Biochemist: The target is a DUF721 domain-containing protein from the FCB group: MSDKPIRLGDALRTFLEESKVGERLEEATVVPEWAERVGPRIAAVTTPLRVSRGTLLVAVRSSAWMMELRLMEREIVRRLNEGRQRGRIEKIRFVMSDDPHGKGE

The starting nanobody, numbered sequentially rather than by an antibody scheme, is: QVQLQESGGGLVQPGGSLRLSCAASGFTFSSVAMRWYRQAPGEEREFVAFITSSGGRANYADSVKGRFTISRDNGKNTLYLQMNSLKPEDTAVYFCVAIDLADGDSWGQGTQVTVSS

In silico complex, binder last:
């Protein structure tokens, strides 16, 4: 009954899902999923940088979009969290990207 | 021009199965994540399942996890929802959704799923 080998990948995945390390790893998957969750137009003007303690840091390349994105934060958070039982995002911090051509006046 | 057409709904007994399809056109289907939502009478629309543009990762609402499977065929521009072990509380209109938060959501017209004895 107990003589079949368990694949190493399956055992590791189960452990991670049952631990708080799994929570942090799931949280981090938000970064590669950003474009999938917000759509191509927002993705074209943003860069997700990192997640720390439920806060996703997002660089924004368009000052016009900065205001719109802040107004949409609650909806974006809801969309990021759809289907996430672990690693949920609590808020997003939007910051302006530096523009090398625009940093001098 | 985004067009989404759901099909495959119907009446089924508890414990039964249905497979929903959503034919998509008017956009590059393979570049967009897709979702299923549902709405029961008198309720708000509820998230059901999400799938990445490649189909490599899917997420589910807790209420359907283990019973429903979202999938896609990017060659046929079609999204699917396999629904197994159906319960009366799964009764709803099911919508296929392509979301671009900047331009608003594109929703299909929905297909009715009714689970009753």
């Amino acid at each position: 009954m107990s003589d079949k080998p368990i694949r190493l990948g399956d055992a590791l995945r189960t452990f991670l899902e049952e631990s708080k390390v799994g929570e942090r790893l799931e949280e981090a998957t938000v970064v590669p999923e950003w474009a999938e969750r917000v759509g191509p137009r927002i993705a074209a003007v943003t860069t997700p940088l990192r997640v720390s303690r439920g806060t996703l840091l997002v660089a924004v390349r368009s000052s016009a979009w900065m205001m719109e994105l802040r107004l949409m934060e609650r909806e974006i958070v809801r969309r990021l969290n759809e289907g996430r039982q672990r690693g949920r995002i609590e808020k997003i911090r939007f910051v302006m990207s530096d523009d090398p051509h625009g940093k001098g006046e | 021009q985004v067009q989404l057409q759901e099909s495959g709904g119907g009446l089924v007994q508890p414990g039964g199965s249905l497979r929903l399809s959503c034919a998509a056109s008017g956009f590059t289907f393979s570049s967009v994540a897709m979702r299923w939502y549902r709405q029961a009478p008198g309720e708000e629309r509820e998230f059901v399942a999400f799938i990445t543009s490649s189909g490599g990762r899917a997420n589910y609402a807790d209420s359907v996890k283990g019973r429903f499977t979202i999938s896609r065929d990017n060659g046929k521009n079609t999204l699917y929802l396999q629904m197994n072990s159906l319960k009366p509380e799964d009764t709803a209109v099911y919508f296929c959704v392509a979301i671009d938060l900047a331009d608003g959501d594109s929703w299909g017209q929905g297909t009715q799923v009714t689970v009753s004895s």

Structural biologist: All structures and binding changes here are computed predictions, not measurements.

Biochemist: Binder A33, in CDR1, rests against target E36. Does A33G make the association less stable?

Structural biologist: No, predicted stability is about the same, so the baseline keeps alanine. Glycine only grazes target E36, suggesting the methyl group contributes little.

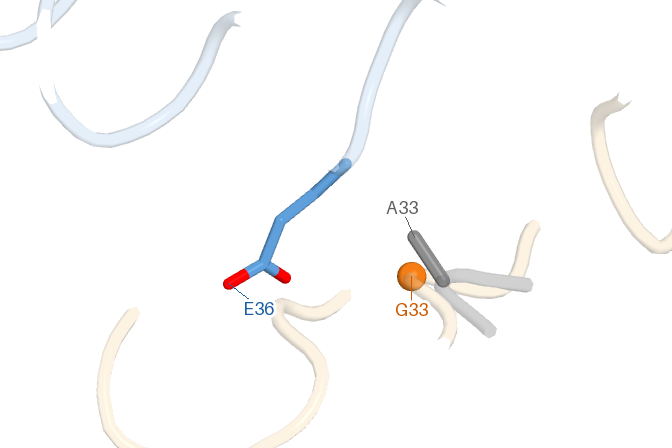
A33G beside target E36, with the old side chain gray, the new orange and target residues blue. Throughout, dashed lines are the polar contacts of just the one model drawn; the discussion ignores those that don't recur across predictions.

Biochemist: Binder S31 has no steady contact, N59 in CDR2 hydrogen-bonds to target R37 and touches G83, and D103 in CDR3 pairs with target R41. With S31D, N59K and D103E, would binding suffer?

Structural biologist: No, predicted binding actually improves, and this becomes the baseline. K59 forms a salt bridge with target E33, though near positive R84. E103 keeps the bridge to target R41, and D31 has no steady partner. The new charge pair may help, but no mutation is isolated.

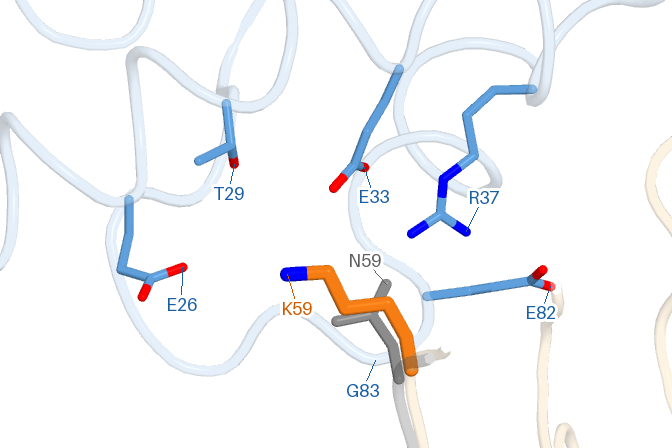
N59K among target E33, R37, E82 and G83.

Biochemist: Binder S53, in CDR2, hydrogen-bonds to target E36 through both backbone and side chain. Would S53G outcompete the baseline?

Structural biologist: No, it is predicted to lose. Only the backbone bond survives, so the hydroxyl probably helps hold that carboxylate.

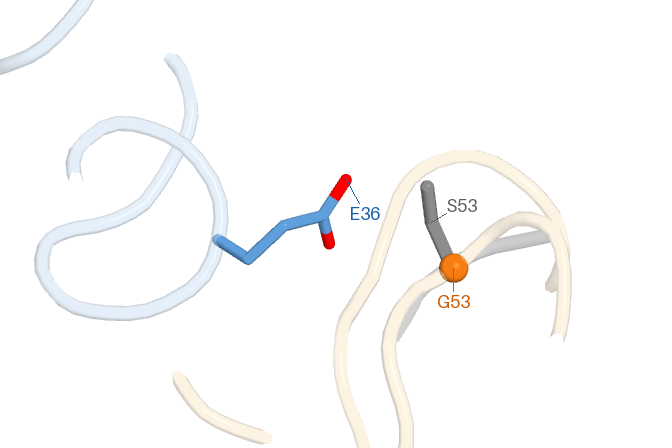
S53G beside target E36.

Biochemist: In CDR2, F50 lies against target E36 and R37, S53 bonds to target E36, and R57 pairs with target E33. Tighter or looser after F50Y, S53R and R57D?

Structural biologist: Much looser, in the prediction. Y50 retains only target R37, R53 swaps serine's hydrogen bonds for a salt bridge to target E36, and D57 sits near target E33. Repulsion between those last two acids and loss of the serine bonds could both contribute.

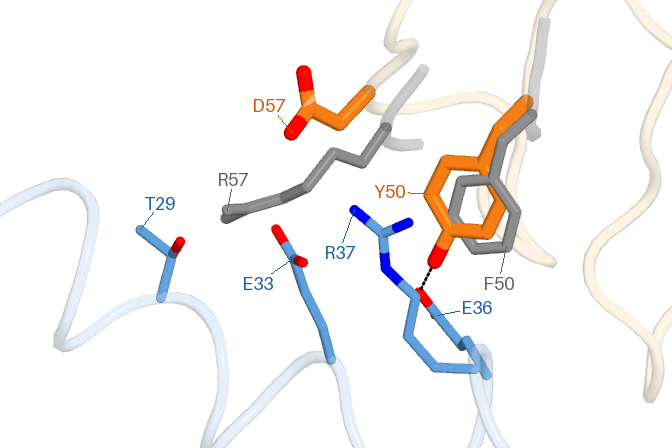
F50Y and R57D with target T29, E33, E36 and R37.

Biochemist: Binder R35, in CDR1, forms a salt bridge with target E82, S53 holds target E36, and D100 in CDR3 grazes target R41. Do R35D, S53Y and D100R weaken or strengthen binding?

Structural biologist: They weaken predicted binding sharply. The candidate cannot be placed reliably, so its contacts are unknown. An acid facing target E82 and a bulky ring replacing serine are plausible liabilities.

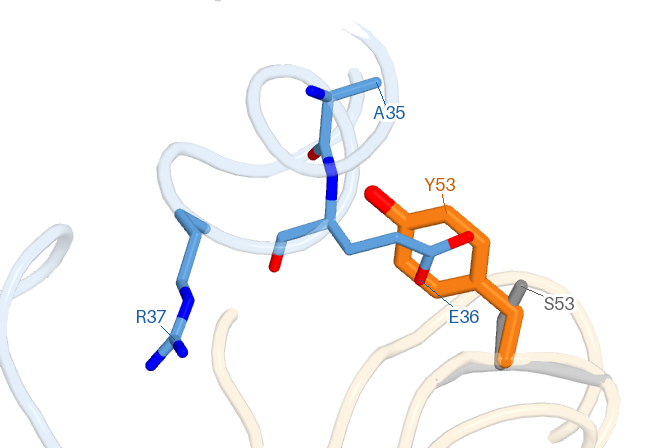
S53Y laid onto the baseline's pose, near target A35, E36 and R37.

Biochemist: Binder L101, in CDR3, nestles among target V38, I42, I76 and R79, with a backbone bond to V38. F50 contacts target E36 and R37, and E103 pairs with target R41. What do F50K, L101I and E103M do to the grip?

Structural biologist: They greatly weaken the modelled grip. I101 keeps leucine's contacts, but M103 touches target R41 without a salt bridge, and K50 pairs with target E36 while approaching positive R37. Binder F47 loses its packing and S53 its backbone bond, so disruption around CDR2 may be partly responsible.

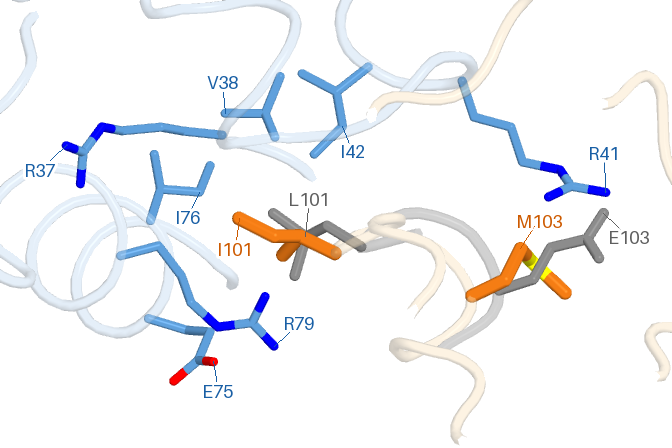
L101I and E103M with target V38, R41, I42, I76 and R79.

Biochemist: Binder T52 touches target E36, L101 fills the hydrophobic patch around target V38, and A102 meets target R41 and W65. Do T52H, L101D and A102I destabilize the association?

Structural biologist: Yes, it is predicted to be far less stable. H52 still touches target E36, and I102 reaches target W65, E68 and M72. D101 abandons the patch for target R41, which loses its bridge to binder E103. A carboxylate probably suits that greasy surface poorly, though the other mutations may contribute.

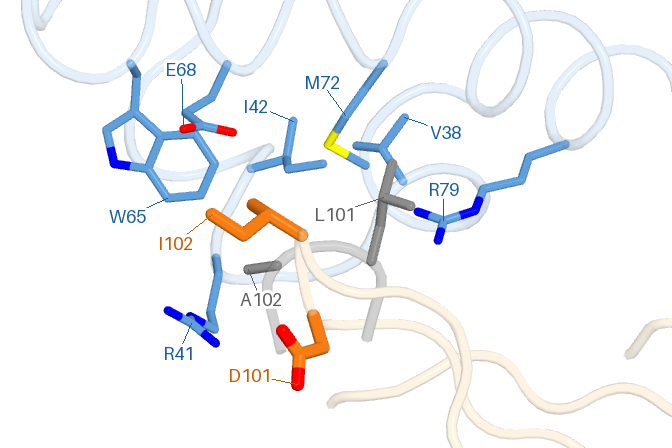
L101D and A102I with target V38, R41, W65, E68 and M72.

Biochemist: Binder R35 pairs with target E82, F50 covers target E36 and R37, and I99 in CDR3 skims target residues 36 to 39 and R79. Would a candidate with R35K, F50L and I99K outcompete the baseline?

Structural biologist: No, it is expected to lose badly, and no dependable arrangement emerges. Lysine may not reproduce arginine's pairing, leucine lacks the flat ring, and K99 could add positive charge near target arginines.

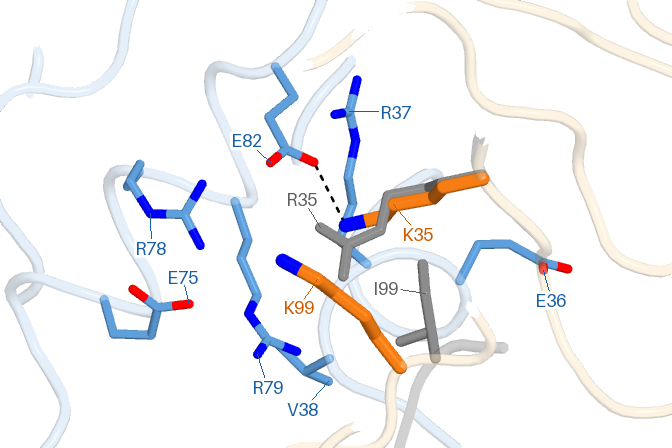
I99K and R35K with target R37, R78, R79 and E82.

Biochemist: Binder S53 bonds to target E36, I99 makes only glancing contacts, and L101 has its hydrophobic patch and backbone bond. Tighter or looser with S53T, I99L and L101F?

Structural biologist: Looser, by prediction. T53 preserves both hydrogen bonds, and L99 leans on target R79. F101 additionally reaches target M72 and E75 but loses the backbone bond to V38. The extra bulk may shift CDR3 out of position.

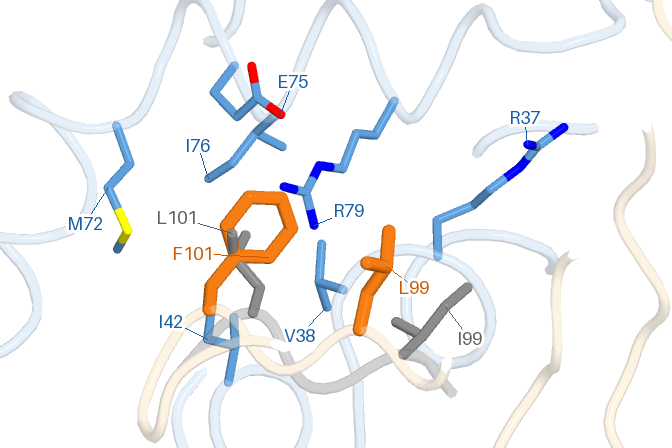
L101F and I99L with target V38, M72, E75 and R79.

Biochemist: Binder D105, in CDR3, forms a salt bridge with target R79. Does D105Y weaken or strengthen binding?

Structural biologist: It greatly weakens predicted binding, leaving the binder's placement uncertain. This single mutation points to the charge pair as important, although the ring's bulk could also interfere.

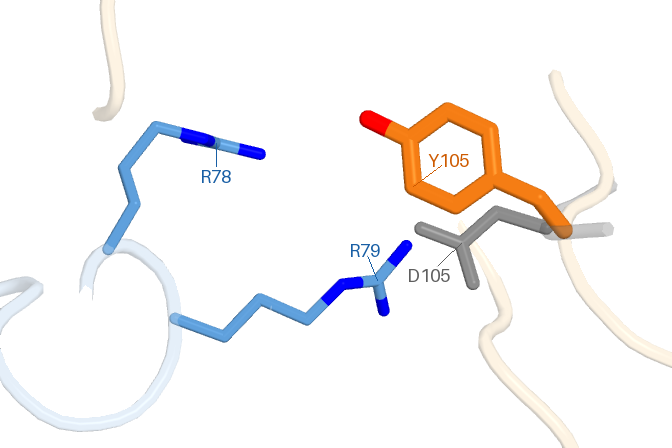
D105Y laid onto the baseline's pose, near target R78 and R79.

Biochemist: Binder R35, S53 and D105 engage target E82, E36 and R79, respectively. Do R35N, S53D and D105E loosen or strengthen the grip?

Structural biologist: They loosen the computed grip severely, with no trustworthy structure to inspect. Asparagine cannot form a salt bridge, D53 would face another acid, and E105 keeps its charge but lengthens its reach. Any of these might matter.

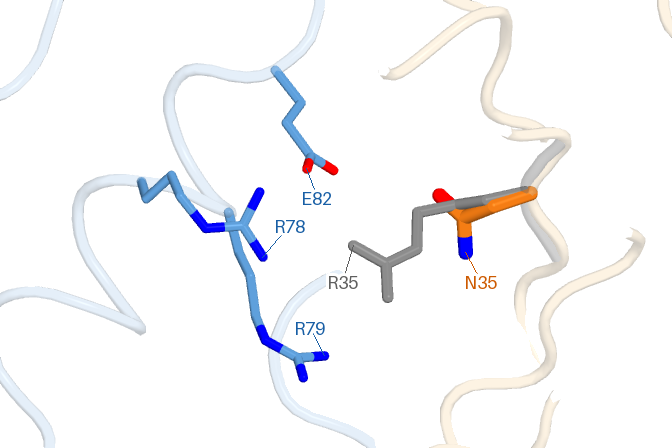
R35N laid onto the baseline's pose, near target R78, R79 and E82.

Biochemist: Binder I99 only brushes target residues 36 to 39 and R79. If I99S were made, would binding suffer?

Structural biologist: No, predicted binding improves, and S99 joins the baseline. It merely grazes target R79, so new contacts don't explain the gain. Perhaps a small polar residue lets the loop settle more easily.

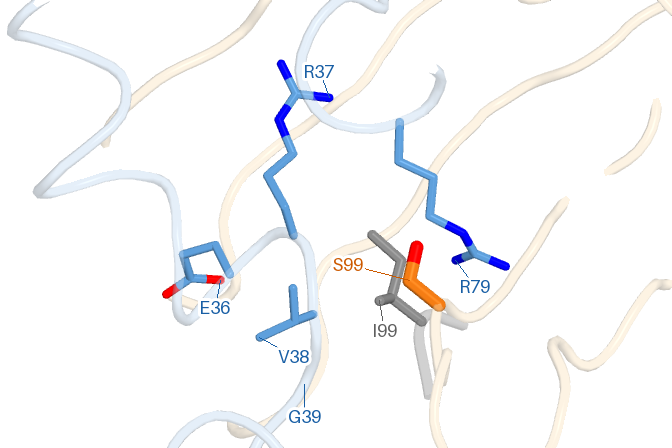
I99S with target E36, R37, V38, G39 and R79.

Biochemist: Binder A33 now grazes target E36, T52 rests against that same glutamate, and R57 has no steady partner. Do A33G, T52S and R57I make the association less stable?

Structural biologist: Yes, modelled stability falls. G33 loses contact, S52 hydrogen-bonds to target E36, and I57 lies against target E33 and E36. Meanwhile binder F50, K59 and A102 lose packing against target E36, G83 and R41, respectively, which may outweigh those gains.

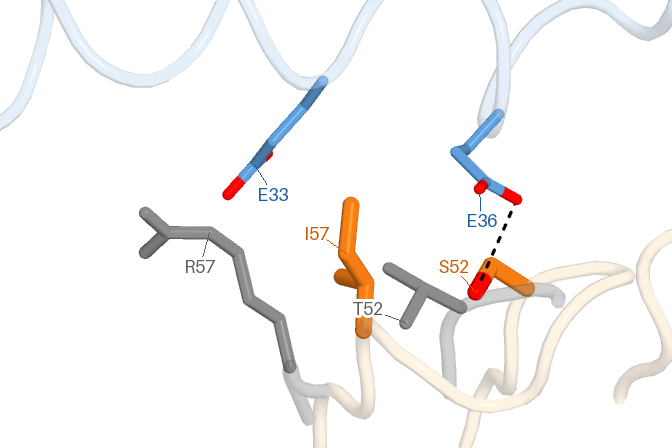
T52S and R57I with target E33 and E36.

Biochemist: Binder A33 and T52 sit by target E36, while E103 lies against target R41 in a salt bridge. Would binding suffer with A33S, T52S and E103D?

Structural biologist: Yes, predicted binding suffers greatly. S33 bonds to the backbone of target E36, S52 hardly reaches that residue, and D103 keeps the salt bridge. Binder S53 loses both hydrogen bonds to target E36, a likely cost even though binder R57 now pairs with that glutamate.

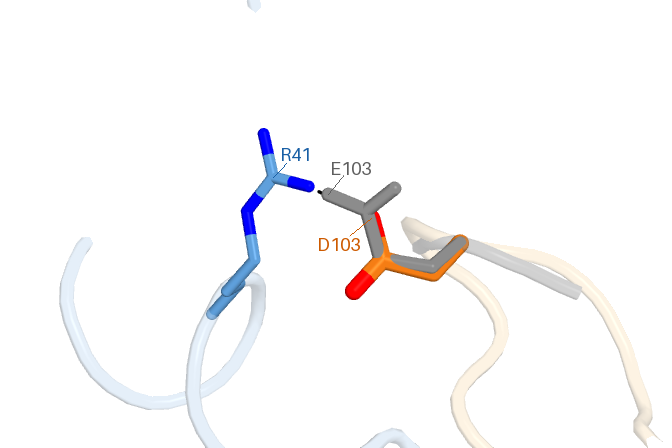
E103D beside target R41.

Biochemist: Binder A33 skims target E36, R57 lacks a steady contact, and D100 brushes target R79. Would a candidate with A33G, R57I and D100R outcompete the baseline?

Structural biologist: Yes, the prediction suggests it would, and it becomes the baseline. The new contacts are faint: G33 with target E36, I57 with target E33, and R100 with target V38 and G39. The benefit may be indirect, since binder V32 now meets target P40 and binder L101 regains its backbone bond to target V38. A33G and R57I also appear in a losing candidate with T52S, so context seems to matter.

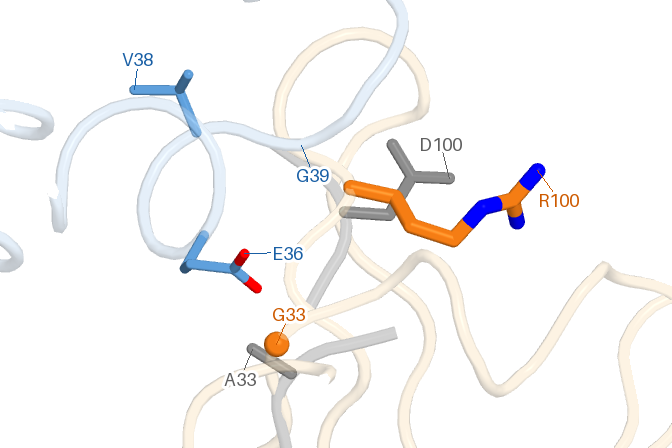
A33G and D100R with target E36, V38 and G39.

Biochemist: Binder R35 and D105 pair with target E82 and R79, and F50 lies against target E36 and R37. Tighter or looser after R35S, F50Y and D105G?

Structural biologist: Far looser, as computed, with no reliable binding geometry. Removing both salt bridges is a likely cause, though the tyrosine's effect cannot be separated.

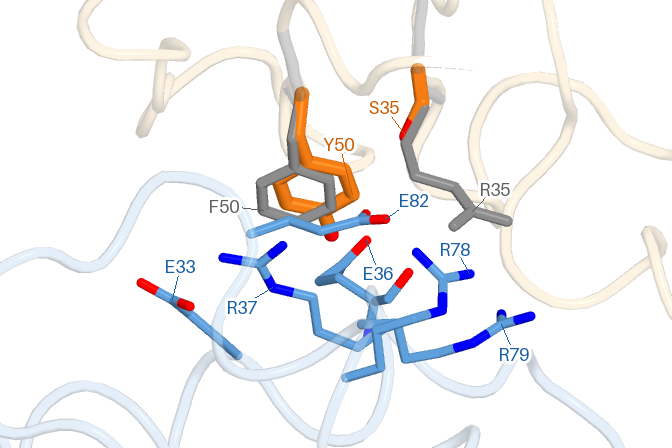
F50Y and R35S laid onto the baseline's pose, near target E36, R37, R79 and E82.

Biochemist: Which design comes out best overall?

Structural biologist: The one carrying S31D, A33G, R57I, N59K, I99S, D100R and D103E. It has a confidently modelled interface and is predicted to bind far better than the start: QVQLQESGGGLVQPGGSLRLSCAASGFTFSDVGMRWYRQAPGEEREFVAFITSSGGIAKYADSVKGRFTISRDNGKNTLYLQMNSLKPEDTAVYFCVASRLAEGDSWGQGTQVTVSS

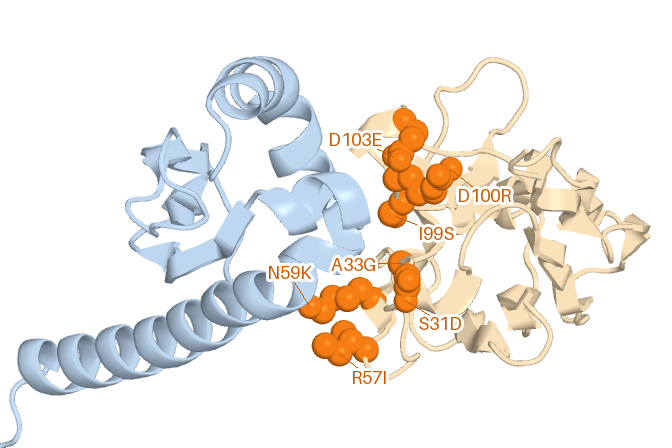
The final complex, with the target pale blue, the binder pale orange and side chains that differ from the start as orange spheres.

Biochemist: What does this target want from a binder?

Structural biologist: The predictions favor complementary charges beside a hydrophobic anchor. Binder D105 supplies an acid for target R79, R35 a base for target E82, and K59 a base for target E33, though only D105 is tested alone. Leucine at binder 101 fits among target V38, I42, M72 and I76 while keeping its backbone bond, and binder A102 meets target R41 and W65.

Around target E36, they favor a small hydroxyl at binder 53, supported by T52 and the ring of F50. The binder's framework also takes part, although untested: Y37 and F47 meet target E82, and D62 meets target Q85. At binder 99, serine is preferred to isoleucine.

They argue against removing the salt bridges at binder 35 and 105 or the hydroxyl at 53. Less certainly, because those mutations come in groups, they also disfavor charge at binder 50 or 101 and an acid facing target E33. Extra contacts are no sure gain when existing hydrogen bonds or packing are lost.